The starting design was a 94-residue helical minibinder, modelled against PTS sugar transporter subunit IIA from Bacteria candidate phyla. All structures and binding effects described here were predicted by computer, and none was measured.

Target sequence: MDLKLADRLSPETVITNLKAREKMGAIREIAEHLVKKGLILNNEEFLRAIDNRENLESTGIGDGIAIPHAKTDAVRDLILTLAISKAGVDFEAVDGKPSHIIFMIVSPDSHKGEYIRILARLSKLVRKKGFKDRLLEARSKAEIIDVIRGLE

Starting design: MEKEIEALREVLEELEKKFKDFGIKIDFDEVIDAVKEEIEDPDDDDSEESPKDWKEIAYELLIALAASKANKKYREEFLELIKKLFKKAEKKLQ

Predicted complex (target, then binder):
Amino acid sequence: MDLKLADRLSPETVITNLKAREKMGAIREIAEHLVKKGLILNNEEFLRAIDNRENLESTGIGDGIAIPHAKTDAVRDLILTLAISKAGVDFEAVDGKPSHIIFMIVSPDSHKGEYIRILARLSKLVRKKGFKDRLLEARSKAEIIDVIRGLE
Amino acid sequence: MEKEIEALREVLEELEKKFKDFGIKIDFDEVIDAVKEEIEDPDDDDSEESPKDWKEIAYELLIALAASKANKKYREEFLELIKKLFKKAEKKLQ
């Protein structure tokens, strides 16, 4: 199966104006968005899973990007969410700079193979030159998804 | 490419030996296949540093697979071991 990141995104899982300024606030804001869309079965379990992963080592990988992720049965299927913060989020990134592009990957334990493949593909994509600038220049959710489709 | 994948196999085998007592099971083939799929991607226009890509991709996968299973008692030891093994593997590849 061809696991394209763009095929896992929709207008419902793209947030273009993330308001939070720090890591846990950003994670909670994304979770609240997903709850409103009916995608999270248990908000407290969802947040706990992400927090447990973040406590090992920040997923703020630097260069304006964070990739919070977790496995939890608080979701039925793998959910890929993209949130953009023009102002930036203090995600405790390795380079000490704010994160402007936040990819969140959450998957039930039963989807481990898919979770691994999506995370591997994302890890490669976010390190491509020009990726961040093209996403931040996009003017709509559709353009954001098209940028990802063209670069992955 | 064969050298990078073999280095990854060595890292995974050493991790399995150390983590057997922690009850953590790592699917070697799944990790290796995911890494190979990304570093051998024919659509990759900018692959000047393929060996480095494999390391960063593999690192994220290992942390993600073990994160919810890692006991807090062993978390720092787990991270240090992974970093040490990848550094050792990188030196062998020059």

The binder's second and third helices lay against a target helix running from Lys112 to Arg127. Binder Leu61, Ile57 and Leu65 covered a nonpolar patch formed by target Ile116, Leu119 and Ala120. Around it, binder Glu37, Glu38, Asp41 and Asp44 formed salt bridges with target Arg117, Arg121 and Lys124. On the other flank, binder Glu60 paired with target Arg53, while the fourth helix reached target Leu56 and Glu57. This design served as the current lead when the trials began.

## Trial 1: Glu38→Gln

The swap Glu38→Gln made the binder far less likely to bind, by the model. In the second helix, Glu38 had rested against target Ala120, Arg121 and Lys124, with a salt bridge to Arg121 and a backbone hydrogen bond to Lys124. The variant could not be placed reliably. Glutamine keeps the shape but drops the charge, which may have mattered in this particular design.

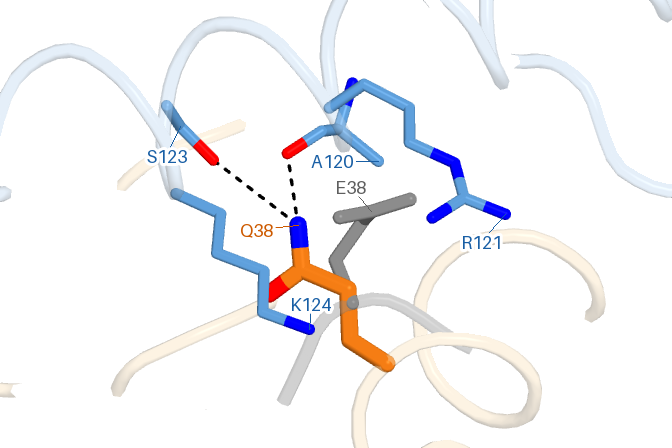
Glu38→Gln near target Ala120, Arg121 and Lys124, with the old side chain gray, the new one orange and target residues blue. In every panel, a dashed line is a polar contact in that particular model; the text goes by what most predictions agree on, which may be fewer bonds.

## Trial 2: Asp33→Tyr, Glu37→His, Glu38→Asp and Tyr59→Arg

Together, Asp33→Tyr, Glu37→His, Glu38→Asp and Tyr59→Arg were predicted to be very harmful. Asp33 had only grazed target Arg117, but Glu37 and Glu38 had held salt bridges, and Tyr59 had hydrogen-bonded to target Glu57. No dependable pose emerged. Removing two acids and adding an arginine plausibly suited this positively charged site poorly, though no single swap could be blamed.

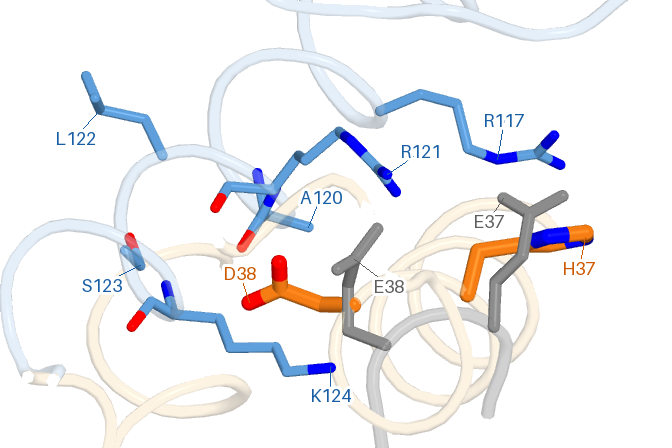
Glu38→Asp and Glu37→His, overlaid on the earlier pose, near target Arg117, Arg121 and Lys124.

## Trial 3: Ile63→Leu

With Ile63→Leu, the modelled interaction got much stronger. Both side chains lay against target Arg53 from the third helix. Elsewhere, binder Ile57 gained contact with target Lys124, and binder Glu60 with target His69. Leucine branches farther from the backbone and favors helices more than isoleucine does, so it may have let this helix settle more closely. The variant became the current lead.

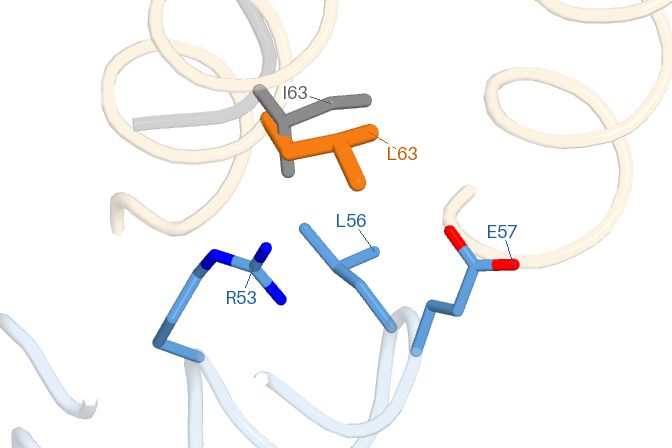
Ile63→Leu near target Arg53, Leu56 and Glu57.

## Trial 4: Glu30→Ile

Glu30→Ile greatly underperformed the current lead in silico. Glu30, in the second helix, had been leaning on target Ile116, and its replacement left the binder's position uncertain. Isoleucine would seem a natural partner for that nonpolar neighbor, so the contacts did not explain the loss.

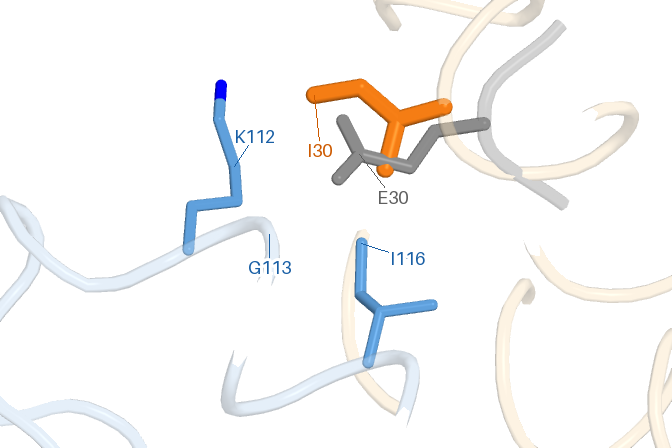
Glu30→Ile near target Lys112, Gly113 and Ile116.

## Trial 5: Asp41→Glu

Asp41→Glu was predicted to be harmless, though no improvement. From its loop, Asp41 had formed salt bridges with target Arg121 and Lys124. The longer glutamate found no lasting partner, and binder Asp44 also lost its bridge to Lys124. These loop pairings therefore seemed dispensable, perhaps because water competes well for exposed charges. The current lead kept Asp41.

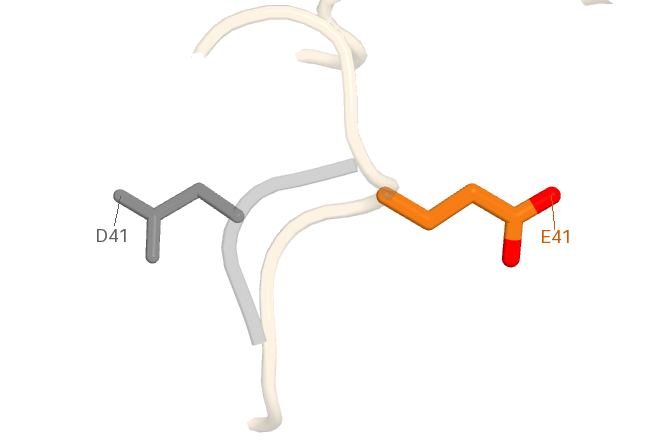
Asp41→Glu, with the old binder overlaid on the new pose and no target residue close enough to draw.

## Trial 6: Glu37→Trp and Leu61→Met

A variant carrying Glu37→Trp and Leu61→Met was predicted to bind far worse. Glu37 had paired with target Arg117, and Leu61 had sat among target Ile116, Leu119 and Ala120. The model found no convincing arrangement for the new complex. Tryptophan cannot make a salt bridge, and flexible methionine may fill the patch less snugly, so either could have been responsible.

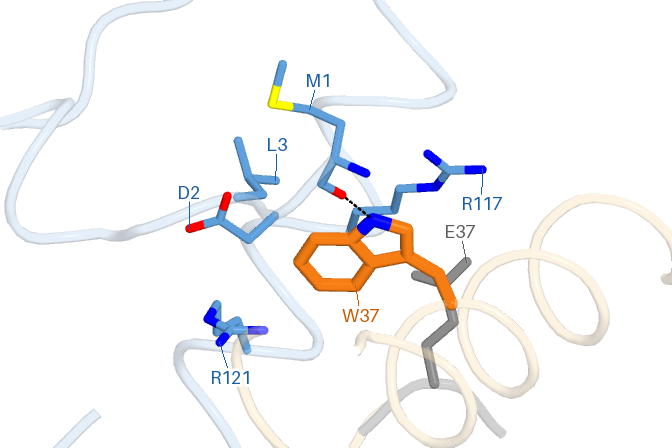
Glu37→Trp near target Asp2, Arg117 and Arg121.

## Trial 7: Leu63→Tyr

After Leu63→Tyr, the binder was much less likely to bind, by the model. Leucine had fitted against target Arg53, whereas tyrosine gave no trustworthy pose. Since both isoleucine and leucine had been accommodated here, the aromatic ring was probably too large.

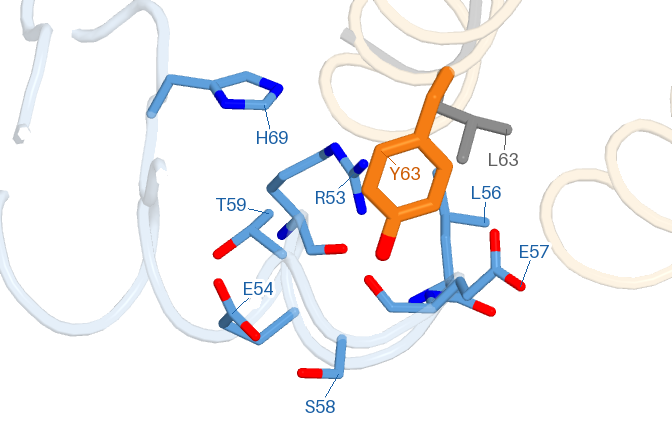
Leu63→Tyr, overlaid on the earlier pose, near target Arg53, Leu56, Glu57 and His69.

## Trial 8: Ala34→Val, Glu38→Gln, Ile57→Pro and Glu60→Val

The combination of Ala34→Val, Glu38→Gln, Ile57→Pro and Glu60→Val weakened the modelled interaction sharply. Ala34 had made only glancing contact, and Glu38 had paired with target Arg121. Ile57 had covered target Ala120, Ser123 and Lys124, while Glu60 had bridged to target Arg53 and touched target Ile67, His69 and Leu119. The variant had no reliable placement. Proline tends to disrupt helices and valine cannot replace a salt bridge, making both reasonable but unproven suspects.

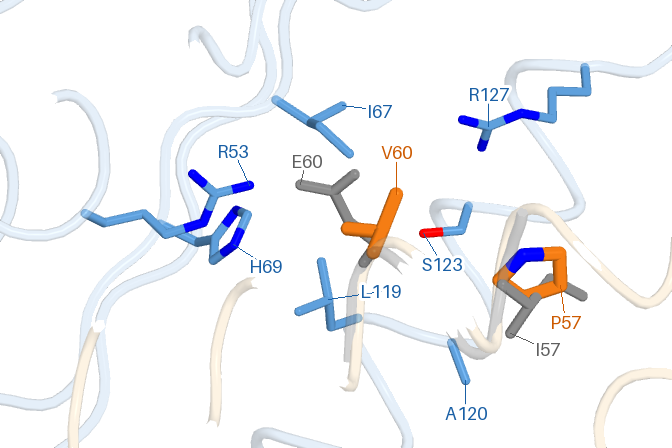
Glu60→Val and Ile57→Pro, overlaid on the earlier pose, near target Arg53, His69, Leu119 and Ala120.

## Trial 9: Glu38→Gln and Leu79→Val

Paired together, Glu38→Gln and Leu79→Val outperformed the current lead in silico. Gln38 gave up the salt bridge to target Arg121 but preserved the packing against Ala120, Arg121 and Lys124, along with the backbone hydrogen bond. In the fourth helix, Leu79 had touched target Glu57, whereas Val79 met target Leu56, a better chemical match. Binder Asp44 lost a bridge to target Lys128.

Glu38→Gln had done badly alone in the starting design, so its effect apparently depended on context, perhaps on Leu63 or Val79. Neither swap could be credited separately, and both passed into the current lead.

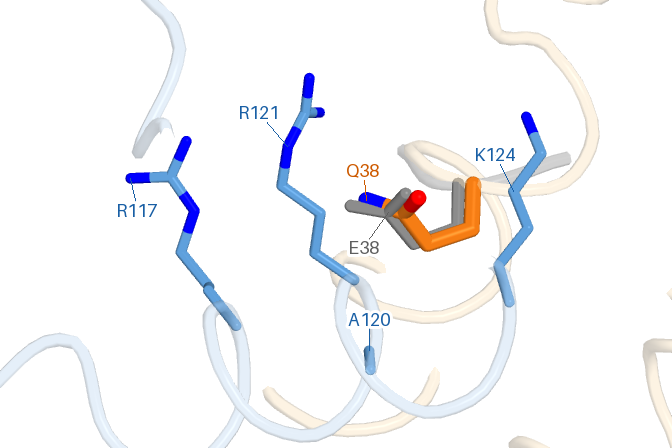
Glu38→Gln near target Arg117, Ala120, Arg121 and Lys124.

## Trial 10: Arg75→Ile

Arg75→Ile left predicted binding essentially unchanged. Both residues rested on target Leu56 from the fourth helix, and binder Asp44 regained its bridge to target Lys128. The contact with Leu56 probably needed only a stretch of hydrocarbon, which either side chain could supply. Arg75 stayed in the current lead.

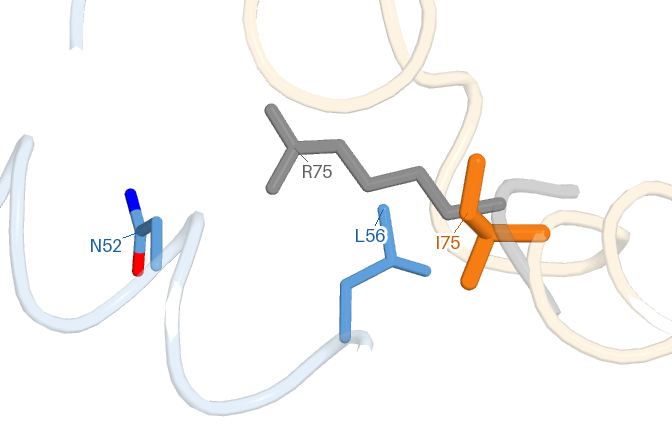
Arg75→Ile near target Asn52 and Leu56.

## Trial 11: Leu61→Asn

The single swap Leu61→Asn was predicted to be severely harmful. Leu61 had nestled among target Ile116, Leu119 and Ala120, and with asparagine the model could not settle on a pose. A shorter, polar side chain would cover less of this patch and find few hydrogen-bond partners there, suggesting that leucine was a central anchor.

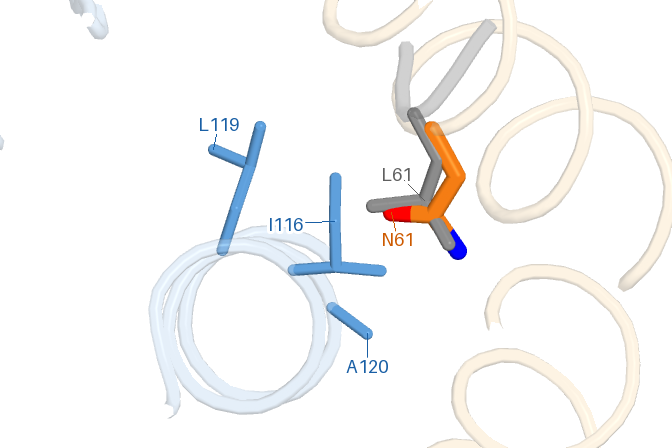
Leu61→Asn, overlaid on the earlier pose, near target Ile116, Leu119 and Ala120.

## Trial 12: Ser50→Tyr and Ala66→Tyr

With Ser50→Tyr and Ala66→Tyr, the design was predicted to bind much worse. Ser50, in a loop, had just brushed target Lys124, as Ala66 in the third helix had target Leu56. The variant's placement was unresolved. Two large rings may have crowded the interface or disturbed the fold, but such faint contacts offered little explanation.

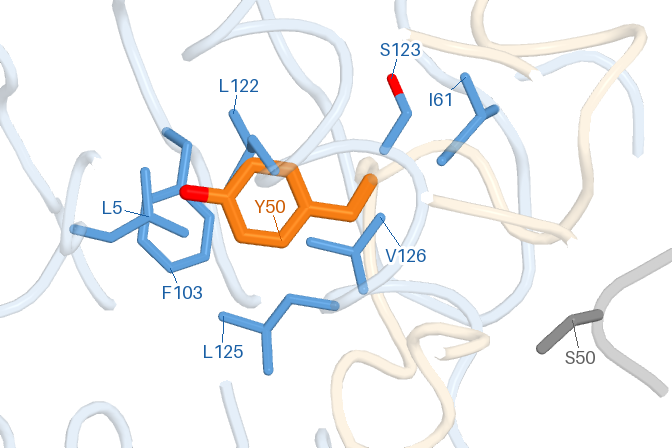
Ser50→Tyr, overlaid on the earlier pose, near target Leu122, Ser123, Leu125 and Val126.

## Trial 13: Ile57→Thr and Leu61→Val

Ile57→Thr with Leu61→Val made the modelled interaction far weaker. Thr57 kept contact with target Ala120 but lost Lys124, while Val61 kept target Ile116 and Ala120 but no longer reached Leu119. Binder Leu63 also lost touch with target Glu57. Binder Glu56 gained a salt bridge to target Arg127, and binder Leu65 a contact with target Lys112, but these apparently could not offset the thinner packing of two smaller side chains.

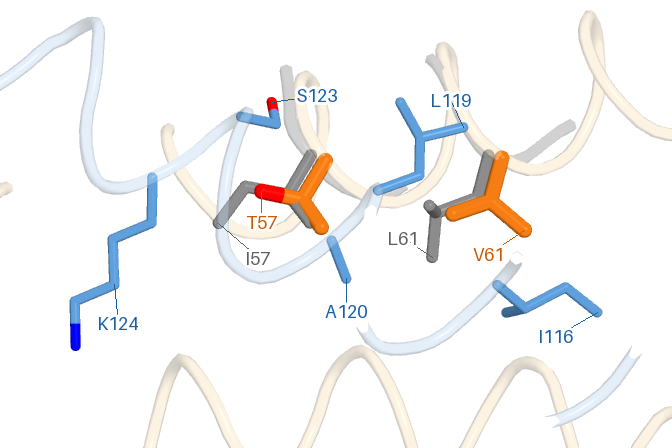
Leu61→Val and Ile57→Thr near target Ile116, Leu119, Ala120 and Lys124.

## Trial 14: Glu37→Ser

By the model, Glu37→Ser made binding far less likely. Glu37 had bridged to target Arg117 while lying near the like-charged target Asp2. Serine would remove both the attraction and the repulsion, and it yielded no credible pose. The salt bridge seemed to outweigh the repulsion, although serine's weaker preference for helices may also have contributed.

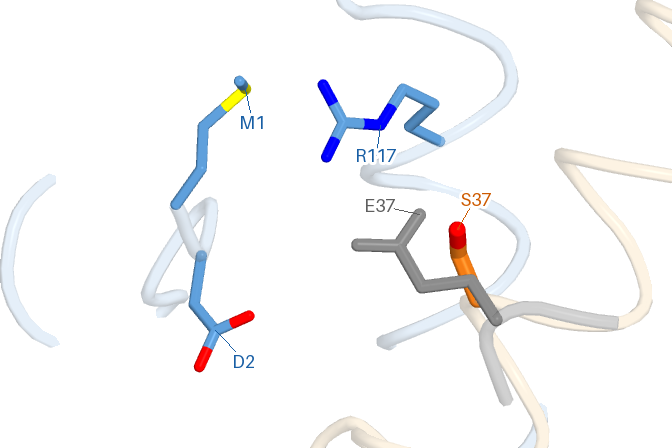
Glu37→Ser, overlaid on the earlier pose, near target Met1, Asp2 and Arg117.

## Trial 15: Glu30→Lys, Glu60→Arg, Leu61→Ala and Ala66→Asp

The swaps Glu30→Lys, Glu60→Arg, Leu61→Ala and Ala66→Asp together underperformed in silico by a wide margin. Glu30 had touched target Ile116, and Ala66 had skimmed target Leu56. Glu60 had held a salt bridge to target Arg53 and a hydrogen bond to target His69, while Leu61 had filled the nonpolar patch. The complex could not be modelled with confidence. Reversing two charges at a basic surface and trimming the anchor to alanine were all plausible causes.

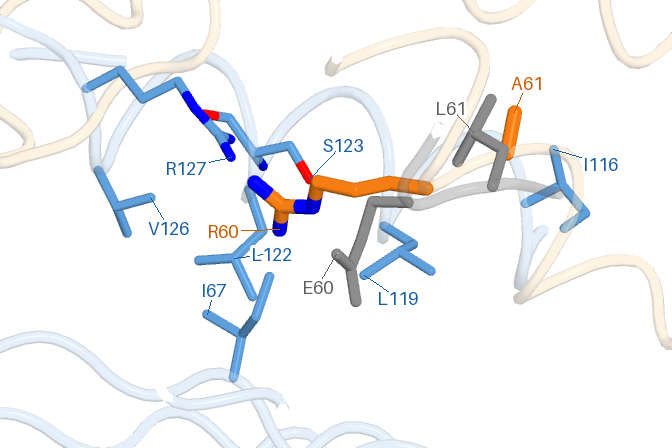
Glu60→Arg and Leu61→Ala, overlaid on the earlier pose, near target Ile67, Ile116, Leu119 and Arg127.

## Trial 16: Glu30→Ile, Glu48→Pro, Glu56→Asp and Ala66→Leu

As a group, Glu30→Ile, Glu48→Pro, Glu56→Asp and Ala66→Leu were predicted to be helpful. Ile30 retained the contact with target Ile116 and added target Lys112, which binder Leu65 now also touched. Asp56 kept Glu56's packing against target Arg127 and added a salt bridge. Loop position 48 had no steady target contact before or after, and Leu66, like alanine, only grazed target Leu56.

Broader packing and the new charge pair may have helped, and proline may have stiffened the loop. No swap could take sole credit, especially as Glu30→Ile alone had been harmful in an earlier model. All four entered the current lead.

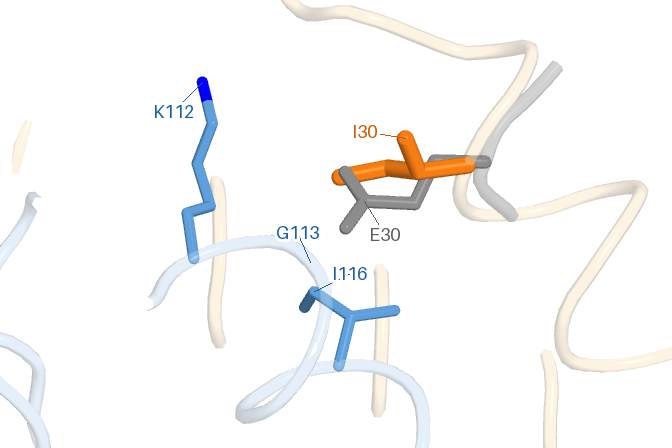
Glu30→Ile near target Lys112, Gly113 and Ile116.

## What the predictions favored

The design from trial 16 was the best overall. It had a confidently modelled interface and was predicted to bind far better than the start, carrying Glu30→Ile, Glu38→Gln, Glu48→Pro, Glu56→Asp, Ile63→Leu, Ala66→Leu and Leu79→Val.

Final design: MEKEIEALREVLEELEKKFKDFGIKIDFDIVIDAVKEQIEDPDDDDSPESPKDWKDIAYELLLALLASKANKKYREEFVELIKKLFKKAEKKLQ

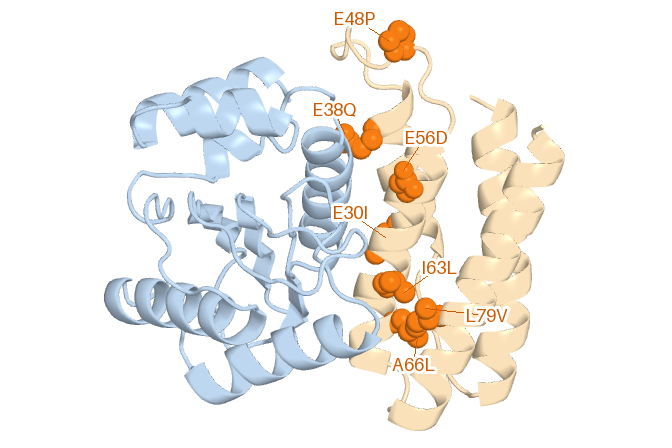
The whole final complex, with the target pale blue, the binder pale orange and side chains that differ from the start as orange spheres.

The predictions favored a nonpolar core on the binder's third helix: Leu61 over target Ile116, Leu119 and Ala120, flanked by Ile57 and Leu65, with Leu63 against target Arg53. Around this core, they favored acids facing the target's arginines, most clearly Glu37 at Arg117. Glu60 at Arg53 and Asp56 at Arg127 fitted that pattern, though neither was tested alone. Binder positions 41 and 75 tolerated the swaps tried, while Ile30 and Gln38 appeared in improved designs only alongside other changes.

The models argued against a small or polar residue at binder position 61, a large aromatic ring at 63 and the loss of the acid at 37. Less directly, they discouraged proline or threonine at 57, tyrosines at 50 and 66 together, and added positive charge facing this already basic surface.